The target is the putative ribosomal protein YlxQ from Bacillota, or possibly one domain of it: MIGLAIKAGAAATGTAGCITKIKNNRIMLVFMADDCSKNTREKILSAVKNKNIEISEMFSKEQLGSIIGKEEISVIGISDKNFAKGISDKITEEN

The starting design is a 65-residue minibinder: SAALELVKPLMERGGFSAAEAMIVLVRVKNGRMSREEQRELVRENFADDPEARRRARELFEEVRQ

Computed backbone of the complex, before any changes:
């Protein structure tokens, strides 16, 4: 499923894995499921405190899971700073 | 949700990776993608199907809410 692949090392899944990369300043955006446990929410909010990291709650656990080919997942962190160029290239005049 | 409905067409039609599609949707929701950039995205990636373009425009507006 090439369309569902997240680049190796460009993303982290799961609460503990994301927190580790957040602490190492490797995450710029966190998707936290809107129906995750209060404990998970508190851990993520604590880990991102005073860092330049954006949190999005736009997906449920089931929805996040479906995007990456799993039943559900509470947290996905995205670490690759170079995604901006790839996105810009797909928006501009030359697909 | 509107955001989820956009993930698959962004990946299949636009060639976005899952991570890229998710980033785009967050940018739209947070106002960090201009409406002009959003229109260009729809124009460039949904050009061959007017129905899909209209639906994509509607979905992006719902994400912005």
């Amino acid at each position: 499923m090439i369309g569902l692949a997240i680049k190796a090392g460009a993303a982290a899944t799961g609460t503990a894995g994301c927190i580790t990369k957040i602490k190492n300043n490797r995450i710029m955006l966190v998707f936290m499921a809107d129906d995750c446990s209060k404990n998970t929410r508190e851990k993520i909010l604590s880990a991102v405190k005073n860092k330049n990291i954006e949190i999005s709650e736009m997906f449920s656990k089931e929805q996040l899971g479906s995007i990456i080919g799993k039943e559900e997942i509470s947290v996905i962190g995205i670490s690759d700073k170079n995604f901006a160029k790839g996105i810009s290239d797909k928006i501009t005049e030359e697909n | 949700s509107a955001a989820l409905e956009l993930v698959k067409p962004l990946m299949e039609r636009g060639g976005f990776s899952a991570a890229e599609a998710m980033i785009v949707l967050v940018r739209v929701k947070n106002g960090r993608m201009s409406r002009e950039e959003q229109r260009e995205l729809v124009r460039e990636n949904f050009a061959d199907d007017p129905e899909a373009r209209r639906r994509a425009r509607e979905l992006f507006e719902e994400v912005r809410q």

The site is largely hydrophobic. It takes in the target's strand residues L29, F31 and I78, loop residues M58 and F59, and helix residues I67, F83, I87 and I91, along with the charged E54 and K90. The binder meets it with three helices. All structures and binding effects here are computed predictions, and none is a laboratory measurement. Each variant is made from the baseline, the best design up to that point, and compared with it.

Q: The binder's M11, in helix 1, lies against the target's G3. What consequence does M11Q have for binding?

A: Binding is predicted to weaken. The variant has no reliable pose, so its contacts are unknown. Glutamine is similar in length to methionine but polar, and may be a poorer partner for G3 in this arrangement.

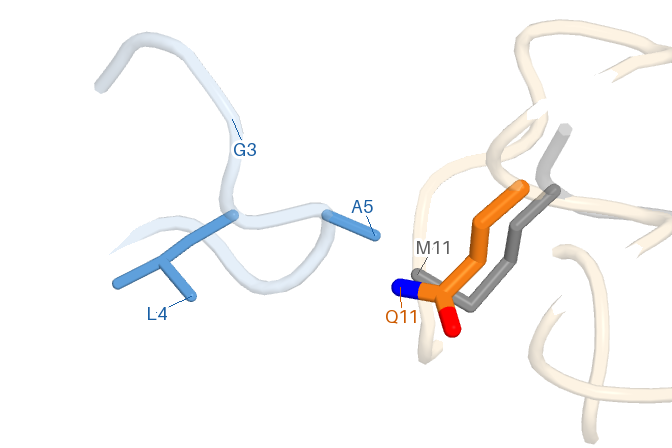
M11Q near the target's G3, L4 and A5, with the old side chain gray, the new one orange and target residues blue. Only one of the repeated predictions is pictured each time, with dashes for its possible hydrogen bonds; the text follows the consensus of the predictions, so the two can differ.

Q: The binder's E44, in helix 3, packs against the target's T92. What does E44L do to the interaction?

A: It loosens the modelled interaction greatly, and no binding mode emerges with confidence. Leucine removes a charge beside a polar stretch of the target, which may suit glutamate better.

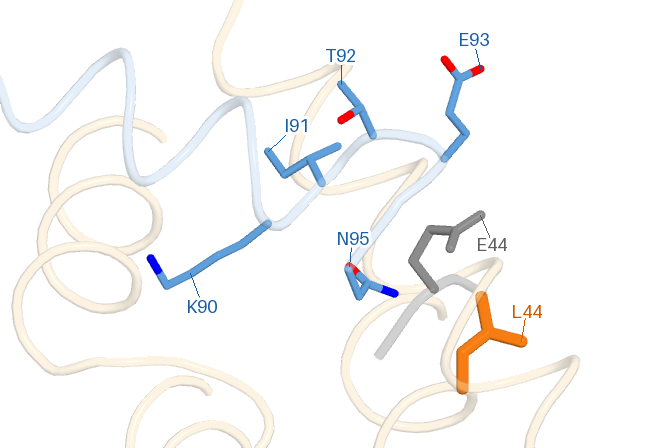
E44L, laid onto the baseline's pose, with the target's K90, I91, T92, E93 and N95.

Q: The binder's L25, in helix 2, rests on the target's M58. How does binding shift, if at all, with L25F?

A: Predicted binding shifts sharply downward, leaving the binder's placement uncertain. Both side chains are hydrophobic, so the likely trouble is size: a rigid aromatic ring may not fit here.

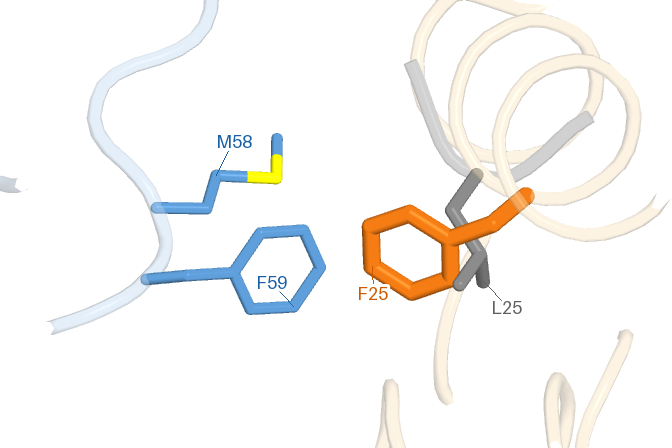
L25F beside the target's M58 and F59.

Q: The binder's K29, a turn further along helix 2, also touches the target's M58. Were the binder to carry K29F, how would it fare?

A: Far worse than the baseline in the prediction, with no dependable pose. Lysine can lay its flexible carbon chain on methionine while keeping its charged tip in water, which phenylalanine cannot imitate. That may explain the loss.

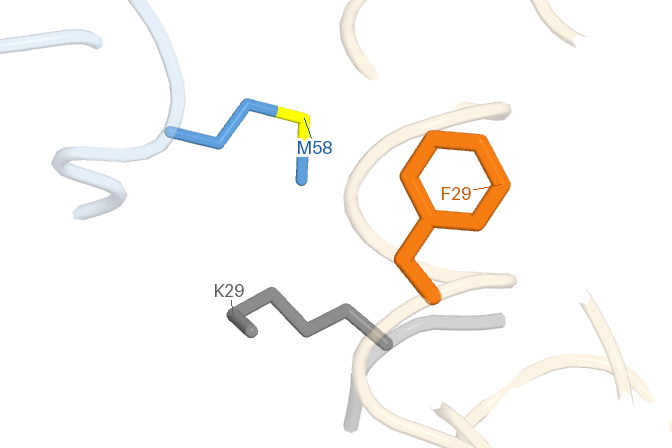
K29F, overlaid on the baseline's pose, next to the target's M58.

Q: The binder's R27, in helix 2, grazes the target's A84 and I87, while its E44 lies on the target's T92. What consequence does R27K/E44F have?

A: Computed binding becomes much weaker, and the binder finds no convincing placement. The two mutations cannot be separated, though the result echoes E44L and fits the idea that position 44 is a poor place for a hydrophobic side chain.

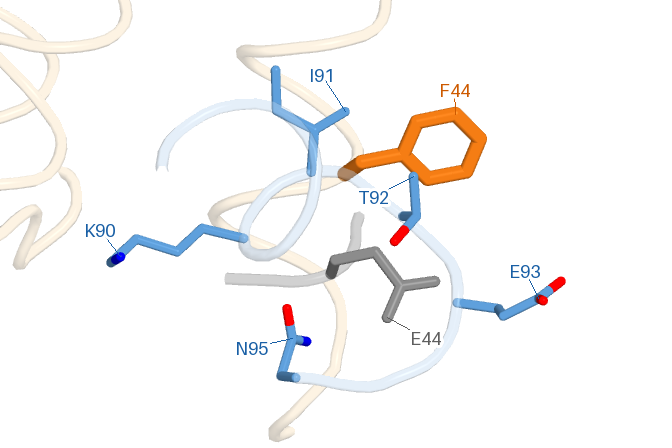
E44F, superimposed on the baseline's pose, with the target's K90, I91, T92, E93 and N95.

Q: In the binder's helix 2, A19 packs against the target's I78 and F83, and N30 hydrogen-bonds to the target's E54. What does A19V/N30T do to the interaction?

A: It is predicted to loosen it severely, and the pose is unresolved. Valine could crowd the space alanine fills, and threonine could be too short to reach E54. Both are also β-branched, which helices tend to disfavor. Either mutation, or both, may be responsible.

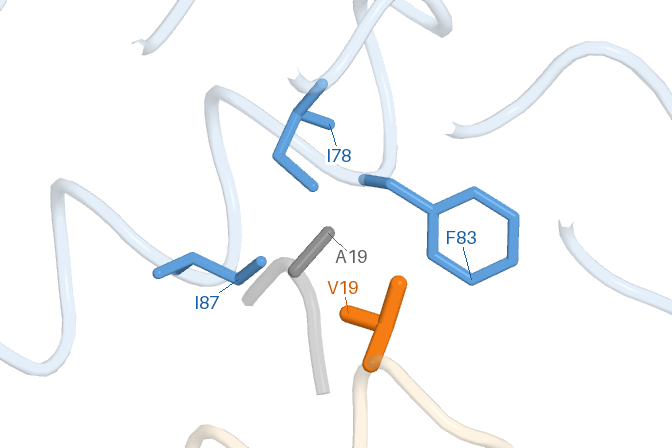
A19V with the target's I78, F83 and I87.

Q: In the binder's helix 1, L4 sits against the target's F59, Q63 and I67, and M11 against its G3. How does binding shift with L4F/M11Q?

A: It shifts upward in the prediction. F4 keeps leucine's partners and adds the target's S66, while Q11 makes no lasting contact. The binder's V7 now reaches F59, and its F16 and V24 leave the target's I87. Since M11Q alone was unfavorable, the gain probably comes from the ring covering more of this patch, although L4F is not tested by itself. Both mutations enter the baseline.

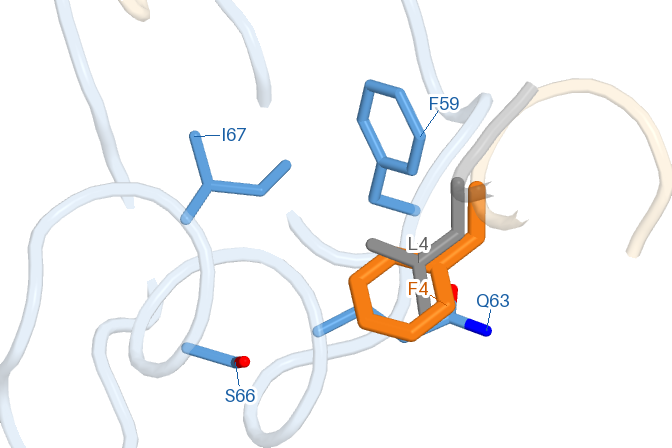
L4F among the target's F59, Q63, S66 and I67.

Q: The binder's P9, in helix 1, has no steady contact with the target. Were the binder to carry P9L, how would it fare?

A: Better than the baseline, by prediction. L9 stays clear of the target too, but the pose moves. The binder's K8 now hydrogen-bonds to the target's S66, at both side chain and backbone, and Q11 bonds to the backbone of the target's I67. Proline lacks the amide hydrogen a regular helix needs, so replacing it plausibly lets helix 1 settle and present these polar groups. P9L is carried forward.

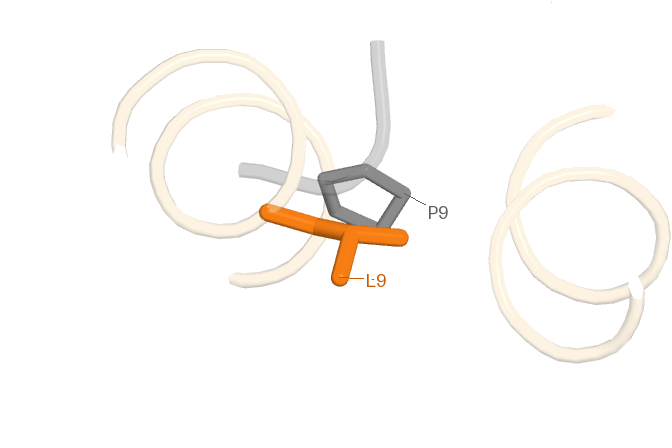
P9L, with no target residue near enough to be drawn.

Q: The binder's M22, in helix 2, nestles among the target's F31, I67, I76 and I78. What consequence does M22W have for binding?

A: Predicted binding becomes far weaker, with no trustworthy pose. Methionine can bend to fit a hydrophobic pocket, whereas tryptophan's broad, stiff ring system probably overfills it.

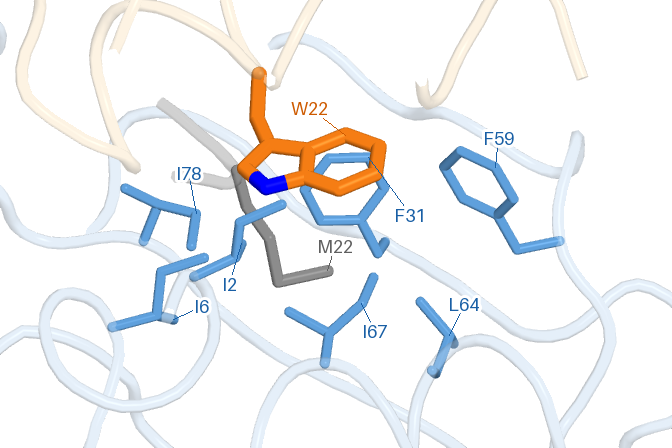
M22W with the target's I2, I6, F31, F59, L64, I67 and I78.

Q: The binder's R27 now packs against the target's A84. What does R27D do to the interaction?

A: Nothing notable; the modelled interaction holds. D27 touches the target's F83 instead. Tolerating a reversal of charge suggests that this position makes no important electrostatic contribution. The baseline keeps R27.

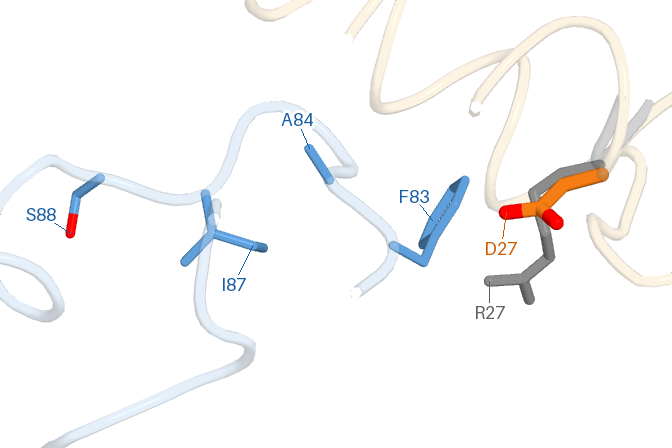
R27D near the target's F83, A84, I87 and S88.

Q: The binder's L41, in helix 3, contacts the target's I2 in the current baseline. How does binding shift, if at all, with L41I?

A: It shows no real shift in the prediction. I41 has no consistent target partner, so the contact with I2 seems to be worth little. L41 stays.

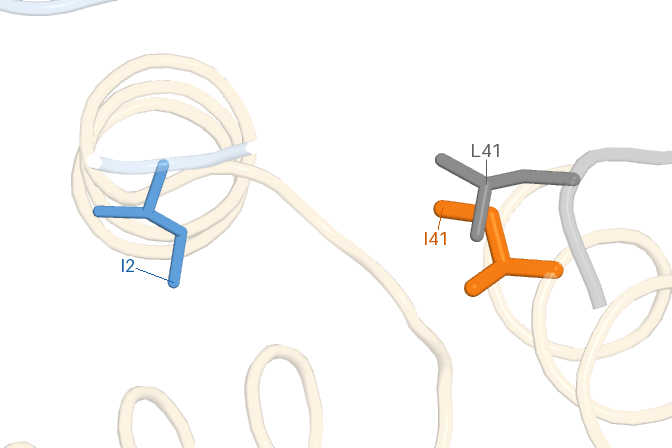
L41I and the target's I2.

Q: The binder's V24, in helix 2, has no regular target contact, and its E37, in helix 3, just brushes the target's I91. How would a binder carrying V24I/E37Y fare?

A: It is expected to be on par with the baseline. I24 remains off the target, while Y37 packs against the target's K90. A tyrosine ring can lie along a lysine's carbon chain, but the new contact brings no evident net gain, and neither mutation is kept.

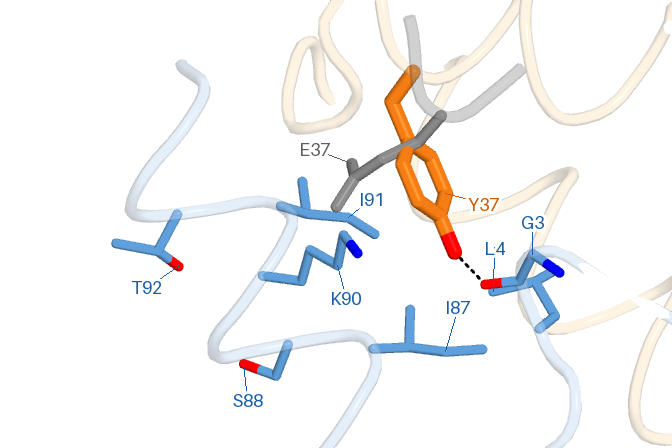
E37Y with the target's G3, L4, I87, S88, K90, I91 and T92.

Q: The binder's L25 now lies against the target's F31, M58 and F59. What consequence does L25A have for binding?

A: Binding is predicted to become stronger. A25 only skims M58 and F59, and the pose shifts, with the binder's M22 leaving the target's I78 and its V26 leaving the target's L29. Lost contacts do not explain a gain. Taken with L25F, the result suggests that bulk here hinders the way helix 2 seats, and alanine is also a good helix former. L25A joins the baseline.

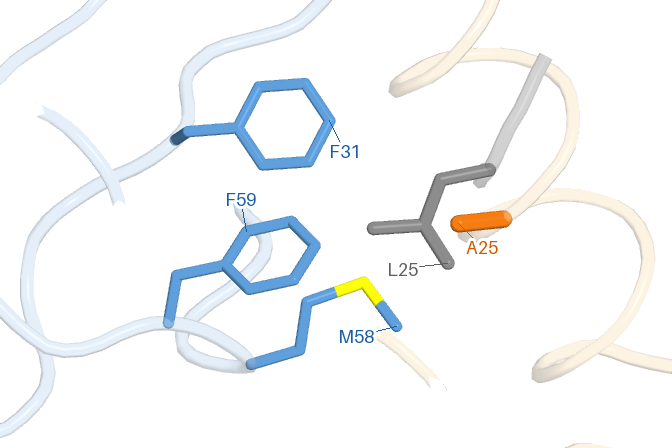
L25A facing the target's F31, M58 and F59.

Q: The binder's K8, in helix 1, hydrogen-bonds to the side chain and backbone of the target's S66. What does K8M do to the interaction?

A: The computed interaction stays much as it is. M8 gives up the hydrogen bonds and packs against the target's I67, and the binder's F16 regains the target's I87. Hydrophobic packing may be making up for the polar contacts. The baseline retains K8.

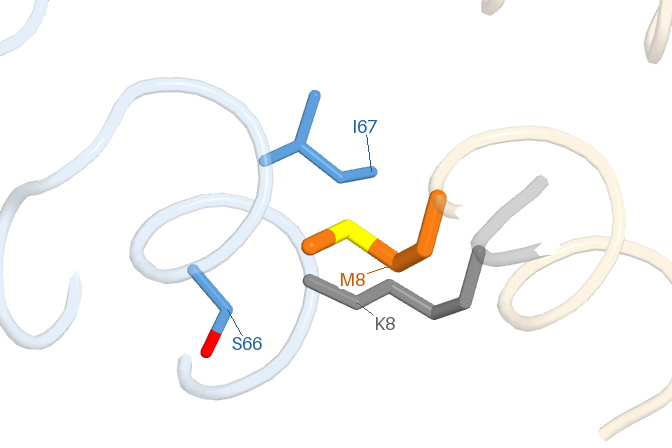
K8M alongside the target's S66 and I67.

Q: The binder's A25 makes only glancing contact with the target's M58 and F59. How does binding shift with A25R?

A: It shifts steeply downward in the prediction, and no credible pose remains. Arginine would push a long, charged side chain toward a hydrophobic surface. This agrees with the other variants at position 25, where the smallest residue tried does best.

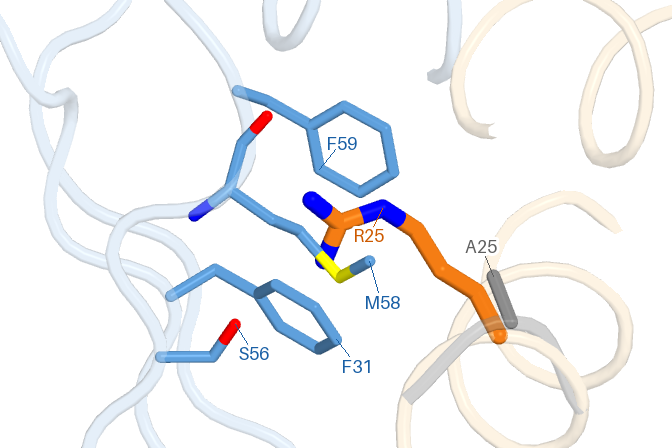
A25R, placed on the baseline's pose, with the target's F31, S56, M58 and F59.

Q: The binder's E40, in helix 3, packs against the target's I91. Were the binder to carry E40A, how would it fare?

A: About level with the baseline, as modelled. A40 only grazes the target's T92, while the binder's E20 picks up packing with the target's G86 and K90. The glutamate at 40 appears dispensable, but removing it offers no advantage, so it stays.

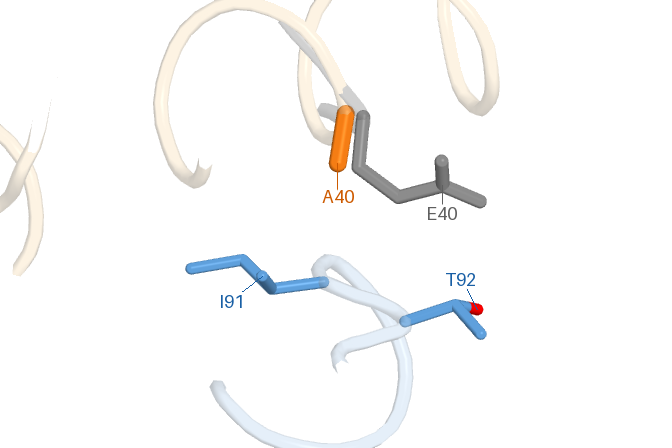
E40A near the target's I91 and T92.

Q: The binder's V42, in helix 3, makes no sustained contact with the target. What consequence does V42I have for binding?

A: Essentially none is predicted. I42 is likewise out of contact, and an extra methylene away from the interface has little reason to matter. The baseline is unchanged.

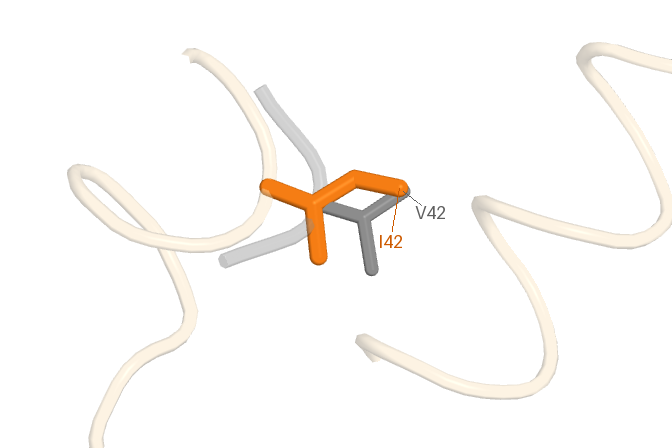
V42I, with no target residue within drawing range.

Q: The binder's E40 still rests against the target's I91. What does E40Q do to the interaction?

A: The predicted interaction holds at about the same level. Q40 lightly touches the target's I91, T92 and E93. Glutamine keeps the shape without the charge, so this variant, like E40A, suggests the charge matters little here. It is not adopted.

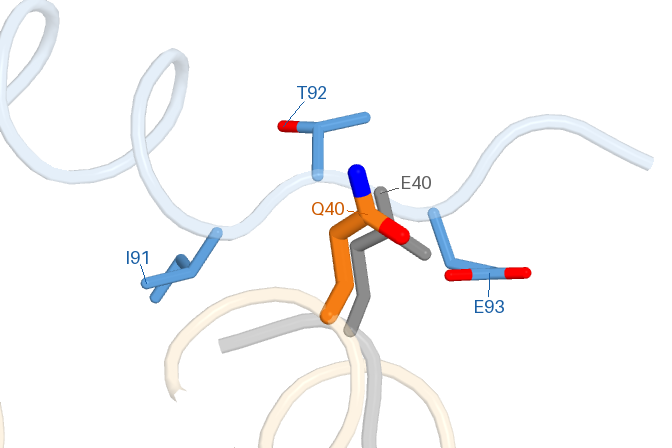
E40Q beside the target's I91, T92 and E93.

The best design overall carries L4F/P9L/M11Q/L25A. It is predicted to bind far better than the starting design, with a confidently modelled interface, and its sequence is: SAAFELVKLLQERGGFSAAEAMIVAVRVKNGRMSREEQRELVRENFADDPEARRRARELFEEVRQ

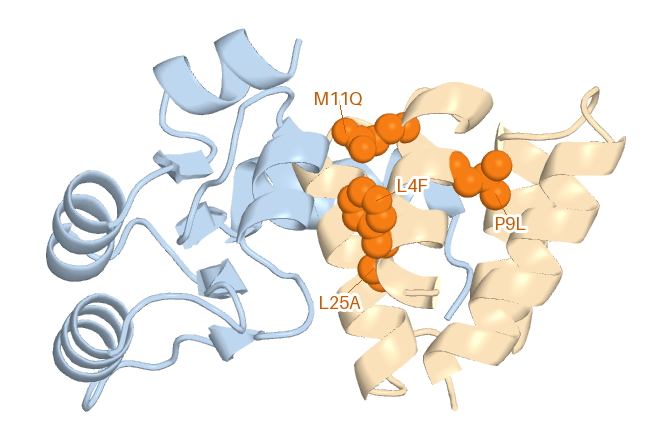
The whole final complex, with the target pale blue, the binder pale orange and the side chains that differ from the start as orange spheres.

What this target wants, as the predictions have it, is closely fitted hydrophobic packing from the binder's first two helices. In helix 1, they favor an aromatic F4 over the target's F59, Q63, S66 and I67, supported by the binder's A3 and V7, and leucine over proline at position 9. The binder's K8 and Q11 hydrogen-bond to the target's S66 and I67, though methionine serves about as well at 8, and Q11 is favored only in company with L4F.

In helix 2, the predictions favor a flexible M22 against the target's F31, I67 and I76, and a small residue at 25. The binder's A18 covers the target's I67, its I23 covers I78 and F83, and its V26 covers F31 and M58. At the end of that helix, the binder's K29 lies on M58 and its N30 hydrogen-bonds to E54.

The predictions disfavor tryptophan at binder position 22, phenylalanine or arginine at 25, phenylalanine at 29, the A19V/N30T pair and, judged on the starting design, a hydrophobic replacement for E44. Binder positions 24, 27, 37, 40, 41 and 42 can each accept a change with little predicted effect, but offer no gain in these variants.